# Editing a minibinder against a phage gp6-like head-tail connector protein

The target is a phage gp6-like head-tail connector protein from Pedobacter, possibly a single domain of it: MITLPLAKQYLNIHPSNTTDDVMIQLLMDAAIIQATQITDADNSLIDLSLLKDVATNYMHRENYLDVDNGGLILSNTTVQIINKYRKVIIY

The starting design is a 75-residue minibinder: QSSSSRDDAQFYILLDMYPQVSEFINELFAELRELMARGDGSSRREIREIIETIRELEAERRHLLRLIRRYEEDQ

In silico complex, binder last:
């Protein structure tokens, strides 16, 4: 499972720079909630998908300054990783 | 039995991600070869999506390597 220090390292943010810590944590929490709705897996590829989710939405938020209340923007890589571990639901 | 420092924990996570990404890339290449061998025509979109994913994962693998090397070279 990812941690705030790891997410900051992935984003190239110095550990002592805490300016965006609350926002990054919220993005991490949202990414985890979305992933757990689709898969029970918890491995390094899932962790990477979470990091990519956080990074995509952190950069998108700063670039557009858009506060649309839709869900997180998912990269193609995140979609492919999540689909690899998707729970099977038979109706 | 020995425990890791906090910095070591992050390093372990990165070291585990790198080969997992490599394995997933290999799996995607195998899937791509299977789709191309079938020649259904209906698989063209899926083939393109797999190629794009492989390219993205290769770039991500390079990014992970840079993060790993930073731990090794900064001290």
């Amino acid at each position: 499972m990812i941690t705030l220090p790891l997410a900051k390292q992935y984003l190239n943010i110095h550990p002592s720079n805490t300016t965006d810590d609350v926002m990054i944590q919220l993005l991490m929490d949202a990414a985890i909630i979305q992933a757990t709705q689709i898969t029970d897996a918890d491995n390094s590829l899932i962790d990477l998908s979470l990091l990519k989710d956080v990074a995509t939405n952190y950069m998108h938020r700063e670039n557009y300054l858009d506060v649309d209340n839709g869900g997180l923007i998912l990269s193609n890589t995140t979609v492919q990783i999540i689909n690899k571990y998707r729970k099977v639901i038979i109706y | 039995q020995s425990s890791s420092s906090r910095d070591d924990a992050q390093f372990y996570i990165l070291l585990d991600m790198y080969p997992q990404v490599s394995e997933f890339i290999n799996e995607l290449f195998a899937e791509l070869r299977e789709l191309m061998a079938r020649g259904d025509g209906s698989s063209r979109r899926e083939i393109r999506e797999i190629i794009e994913t492989i390219r993205e994962l290769e770039a991500e693998r390079r990014h992970l390597l840079r993060l790993i090397r930073r731990y090794e070279e900064d001290q």

The target site is mostly helical. It combines nonpolar side chains (Leu6, Leu45, Leu48, Ile81) with polar ones (Gln9, Tyr10, Asn12, Asn76, Thr77, Gln80) and the positive charges of Lys52 and Lys84.

All structures and binding outcomes here are computed, not measured. Each mutant is compared with the parent, the best design so far. The first parent is the starting design, which has no reliable binding pose.

## Glu60Tyr/Tyr71Glu

Glu60Tyr/Tyr71Glu, in the binder's second helix, is predicted to impair binding. Neither design docks convincingly, so contacts cannot explain the difference. The parent stays.

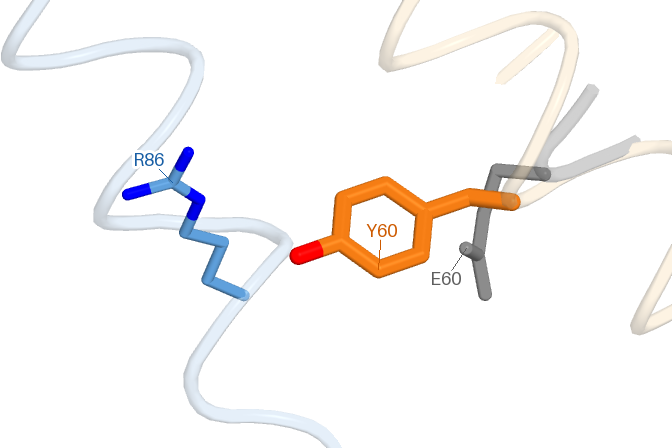
Glu60Tyr near target Arg86, with the old binder laid onto the new pose (old side chain gray, new orange, target residues blue). In every panel, a dashed line is a polar contact in that particular model; only those that persist from model to model count as bonds in the text.

## Gln20Ala/Glu49Asn/Glu56Asp

With Gln20Ala/Glu49Asn/Glu56Asp, predicted binding is stronger, and this mutant becomes the parent. A defined pose emerges. Ala20, in the first helix, rests against target Leu45. In the second, Asn49 meets target Asn76 and hydrogen-bonds to it through its own backbone, while Asp56 forms a salt bridge with target Lys52 and a hydrogen bond with Thr77. Any of these edits could be responsible.

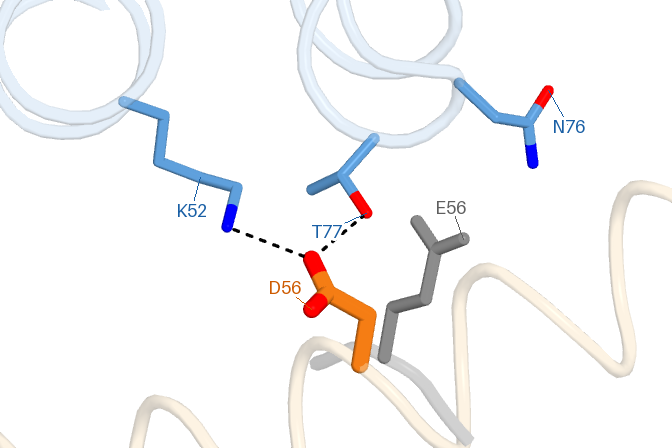
Glu56Asp with target Lys52, Asn76 and Thr77.

## Glu27Trp/Glu60Val

Glu27Trp/Glu60Val is expected to reduce affinity sharply and is discarded. In the parent, Glu27 pairs with target Lys84, while Glu60 pairs with target Lys52 and hydrogen-bonds to Tyr10. Uncharged replacements cannot form either salt bridge, which may be why the pose is lost.

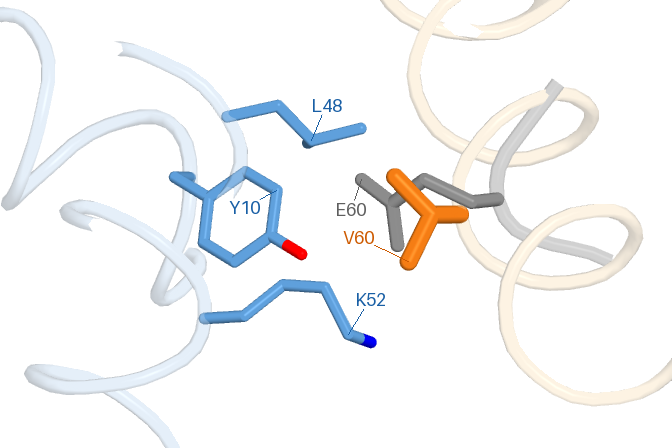
Glu60Val laid onto the parent's pose, with target Tyr10, Leu48 and Lys52.

## Met17Ala/Asp56Pro/Glu60Leu

The predicted effect of Met17Ala/Asp56Pro/Glu60Leu is strongly negative, so the parent stands. No dependable pose remains, and each edit is suspect. Alanine lacks the reach of Met17, which lies across target Ser44, Asp47, Leu48 and Leu51. The other edits remove both acidic partners of target Lys52, and proline tends to disrupt helices.

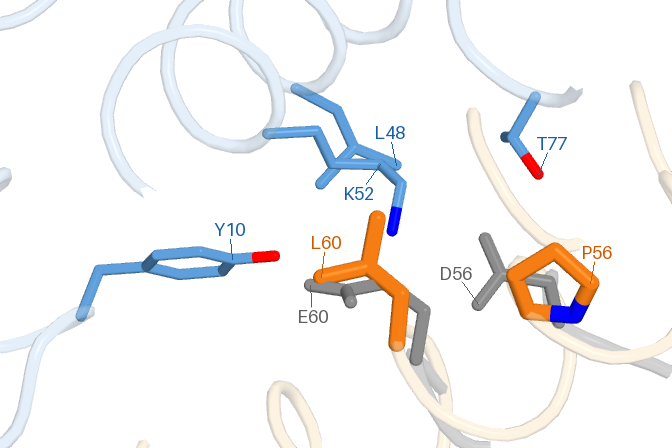
Glu60Leu and Asp56Pro laid onto the parent's pose, with target Tyr10, Leu48, Lys52 and Thr77.

## Leu14Lys/Ala20Leu/Phe24Tyr/Leu67Met

Leu14Lys/Ala20Leu/Phe24Tyr/Leu67Met is predicted to impair binding severely and is dropped. Docking becomes uncertain. Lys14 brings charge to a position that contacts target Leu6, and Leu20 may crowd target Leu45. The parent's Phe24 sits among target Leu45, Gln80, Ile81 and Lys84, and Leu67 against target Gln9 and Tyr10, so no single edit can be blamed.

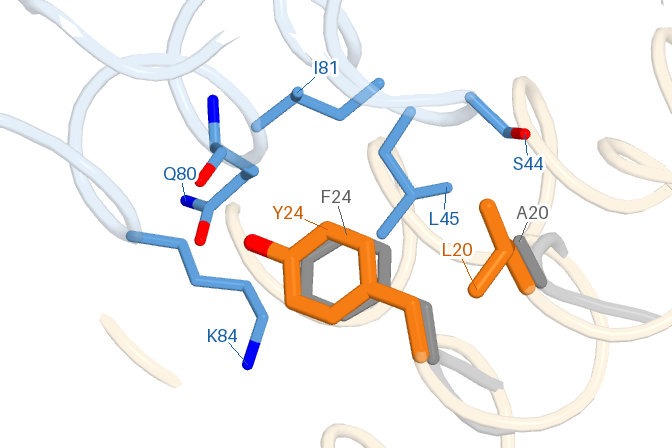
Phe24Tyr and Ala20Leu laid onto the parent's pose, with target Ser44, Leu45, Gln80, Ile81 and Lys84.

## Ile13Tyr/Phe24Leu/Leu67Val

For Ile13Tyr/Phe24Leu/Leu67Val, predicted binding is weaker, and the parent is kept. The pose is again unreliable. Tyrosine adds bulk where Ile13 meets target Leu6, while the smaller residues at 24 and 67 may leave gaps.

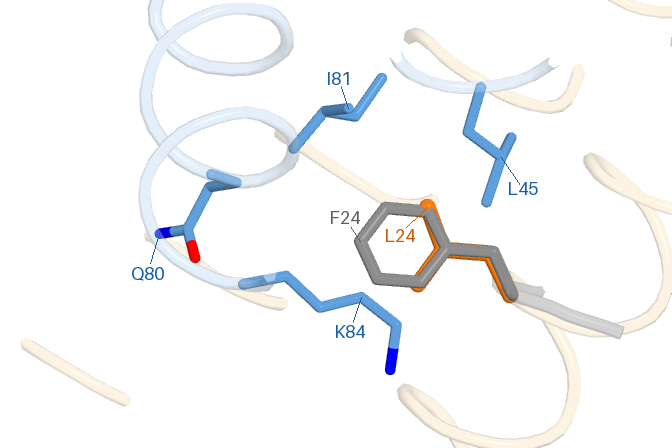
Phe24Leu with target Leu45, Gln80, Ile81 and Lys84.

## Leu14Phe/Tyr71Leu

Leu14Phe/Tyr71Leu is expected to enhance affinity and is carried forward. Leu14 contacts only target Leu6, whereas the broader phenylalanine ring also reaches Gln9 and Tyr10. Leu71 gives up tyrosine's hydrogen bond to target Gln9 and merely grazes that residue. The ring's wider coverage is the likelier benefit, though it is not tested alone.

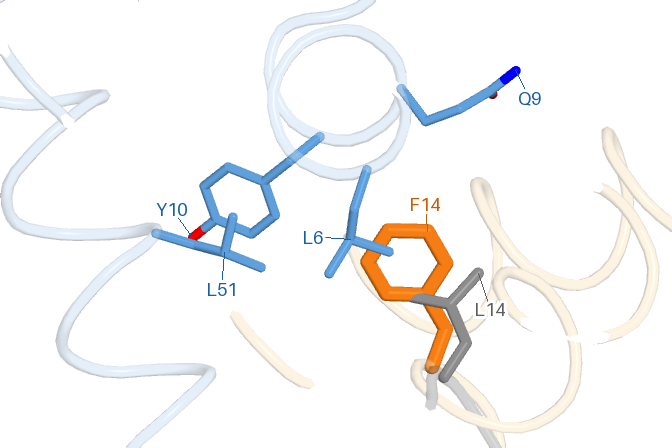
Leu14Phe with target Leu6, Gln9, Tyr10 and Leu51.

## Gln10Asn

Gln10Asn is predicted to improve binding and joins the parent. The shorter amide stays against target Leu6 but no longer packs against Pro5. Elsewhere, Leu71 settles onto target Gln9, and Asn49 loses its packing with target Asn76. A small shift in fit may be involved, but these contacts give no clear explanation.

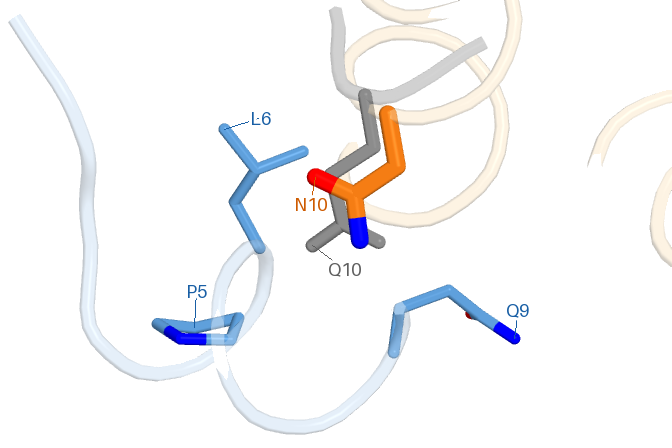
Gln10Asn with target Pro5, Leu6 and Gln9.

## Leu57Pro

With Leu57Pro, predicted binding is far weaker, and the edit is rejected. Leu57 lies against target Thr77 from within the binder's second helix. Proline removes that side chain and the backbone NH a helix relies on, probably explaining why the pose disappears.

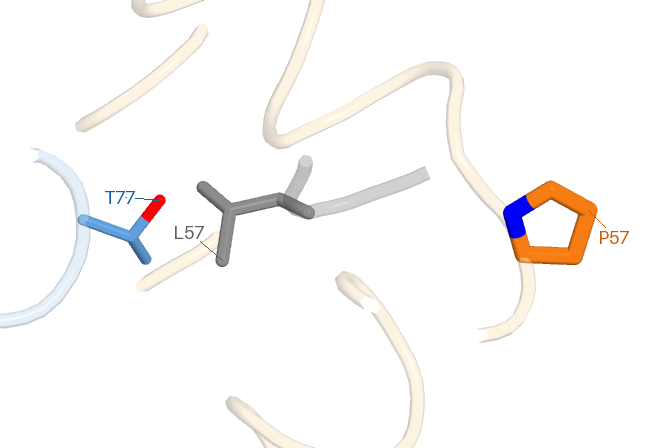
Leu57Pro laid onto the parent's pose, with target Thr77.

## Arg6Gln/Ile50Thr/Thr53Asn/Leu65Ser

The predicted effect of Arg6Gln/Ile50Thr/Thr53Asn/Leu65Ser is positive, making this mutant the parent. Gln6 preserves the contact with target Pro5, and positions 50 and 65 make no lasting target contact. Asn53 keeps threonine's hydrogen bond to target Asn76, stops packing against Thr77, and bonds to Gln80 through its own backbone.

Nearby, Asp56 trades target Lys52 and Thr77 for Asn76, Asn49 loses its bond to target Asn76, and Leu57 meets target Gln80. This rearranged polar network may help, but no individual edit can be credited.

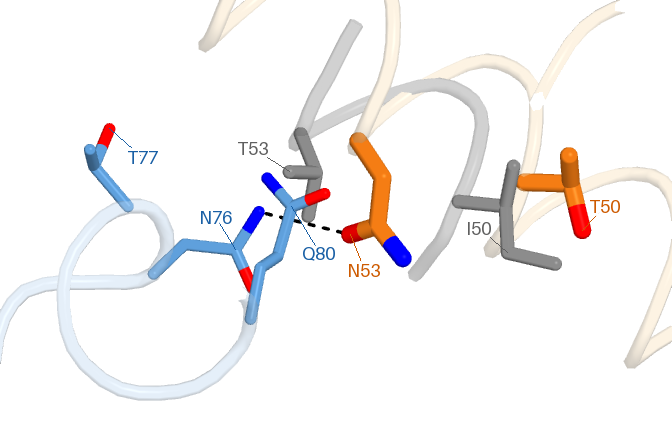
Thr53Asn and Ile50Thr with target Asn76, Thr77 and Gln80.

## Phe24Val/Asn53Lys/Leu71Lys

Phe24Val/Asn53Lys/Leu71Lys is expected to reduce affinity greatly and is set aside. Val24 still reaches target Leu45 and Lys84 but not Gln80 or Ile81, suggesting it underfills the space. Lys53 loses the hydrogen bond to target Asn76, and Lys71 leaves target Gln9. New bonds from Asn10 and His63 to target Gln9 and the Tyr10 backbone, respectively, apparently cannot compensate.

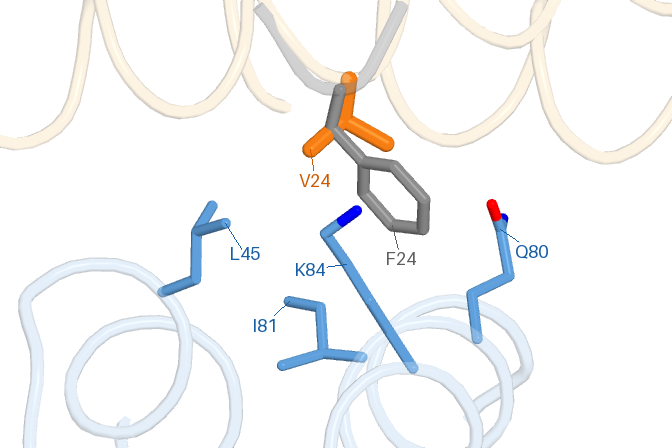
Phe24Val with target Leu45, Gln80, Ile81 and Lys84.

## Glu60Tyr

Glu60Tyr alone is predicted to impair binding heavily, so glutamate stays. The ring contacts target Leu48, Lys52 and Thr77, but the salt bridge to Lys52 and the hydrogen bond to Tyr10 vanish. Asn53 and Asp56 also lose bonds to target Gln80 and Asn76, respectively. Extra packing seems a poor substitute for this carboxylate, consistent with the earlier mutants that replace it.

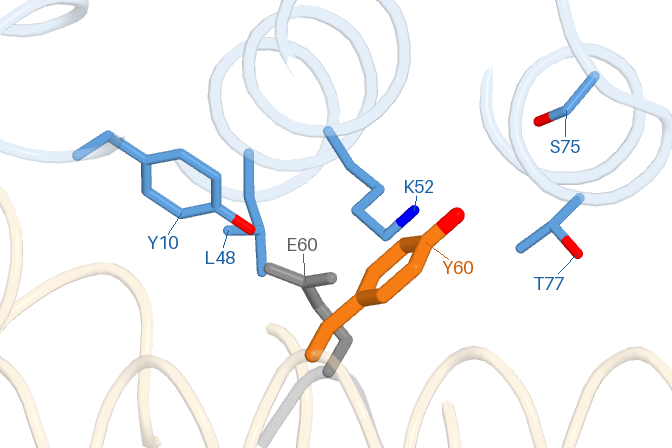
Glu60Tyr with target Tyr10, Leu48, Lys52, Ser75 and Thr77.

## Gln6Thr/Ala20Phe/Leu57Lys/Leu64Met

Predicted binding is much weaker with Gln6Thr/Ala20Phe/Leu57Lys/Leu64Met, and the parent remains. The mutant has no trustworthy pose. In the parent, these positions touch target Pro5, Leu45, Gln80 and Leu48, respectively. Phe20 may be too bulky and Lys57 too polar, though their effects cannot be separated from the rest.

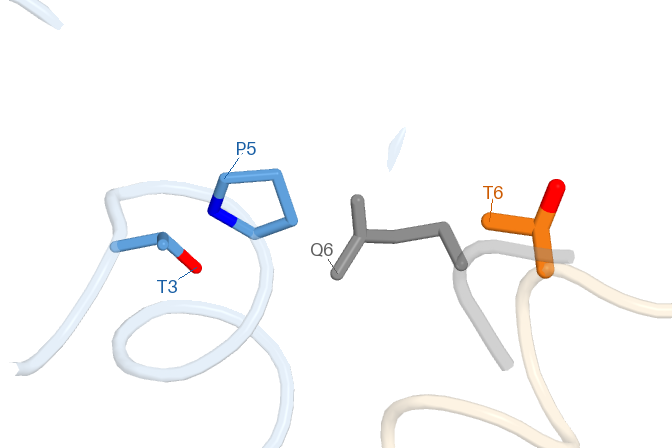
Gln6Thr laid onto the parent's pose, with target Thr3 and Pro5.

## Leu15Arg/Phe29Gln/Met36Arg

Leu15Arg/Phe29Gln/Met36Arg is predicted to improve binding and becomes the parent. None of these first-helix positions holds a target contact before or after, so the interface does not explain the result. Replacing nonpolar side chains with polar ones may suit the binder's own surface.

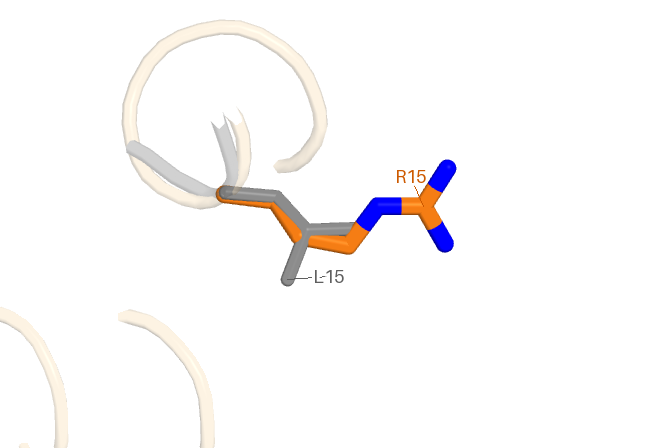
Leu15Arg, with no target residue close enough to draw.

## Phe24Tyr/Asn49Gln/Arg70Gln

Phe24Tyr/Asn49Gln/Arg70Gln leaves predicted binding essentially unchanged and is not adopted. Tyr24 loses target Ile81 but keeps the other ring contacts and hydrogen-bonds to the target Gln80 backbone. Gln49 gains a bond to target Asn76, while Gln70 loses arginine's bond to target Asn12. These changes may cancel. Tyrosine can evidently fit at 24, so it need not have caused the earlier loss of pose.

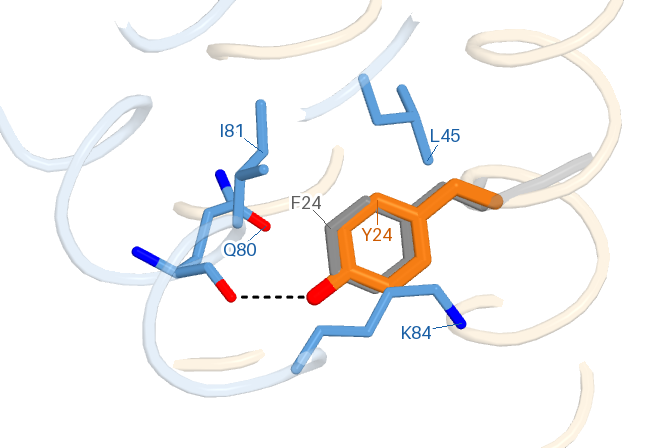
Phe24Tyr with target Leu45, Gln80, Ile81 and Lys84.

## Val21Ala

The predicted effect of Val21Ala is neutral, and the parent is retained. Both side chains only brush target Leu45 and Leu48, suggesting a peripheral position. Elsewhere, Asp56 regains target Lys52 and Thr77 while Asn53 swaps target Gln80 for Thr77, so this polar network appears adaptable.

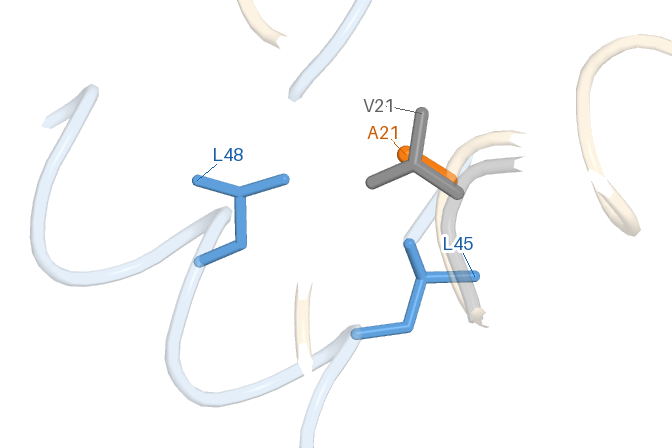
Val21Ala with target Leu45 and Leu48.

## The final design and what the target wants

The best design overall is the parent produced by Leu15Arg/Phe29Gln/Met36Arg. It has a well-defined modelled interface and far stronger predicted binding than the start.

Its sequence is: QSSSSQDDANFYIFRDMYPAVSEFINELQAELRELRARGDGSSRREIRNTIENIRDLEAERRHLSRLIRRLEEDQ

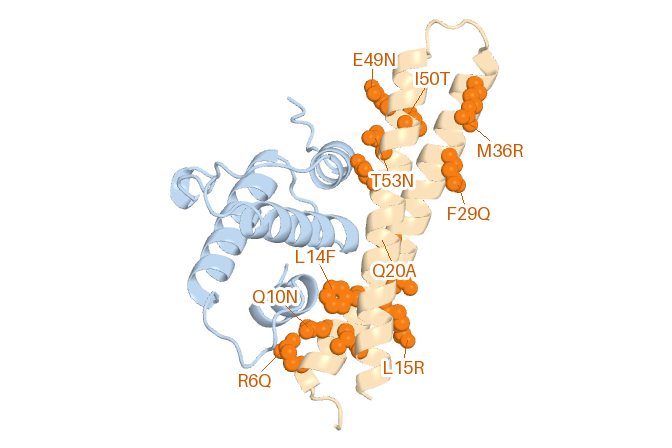
The final complex, with the target pale blue, the binder pale orange and side chains that differ from the start as orange spheres.

In the binder's first helix, the predictions favor nonpolar coverage: Ile13 and Phe14 over target Leu6, Met17 across target Leu48 and Leu51, a small residue at 20 against target Leu45, and an aromatic ring at 24 beside target Gln80. Short, polar Asn10 hydrogen-bonds to the target Pro5 backbone, and acidic Glu27 pairs with target Lys84.

In the second helix, the clearest preference is for Glu60, which links target Tyr10 and Lys52. Asn53 and Asp56 supply polar partners for target Asn76, and Arg70 for target Asn12. Leucines at 57, 64, 67 and 71 cover target Gln80, Leu48, Tyr10 and Gln9, respectively.

The predictions argue most directly against losing the carboxylate at 60 or placing proline within the second helix. On weaker evidence from combined edits, they also disfavor bulk at 20, smaller side chains at 17 or 24, and lysine at the nonpolar contacts.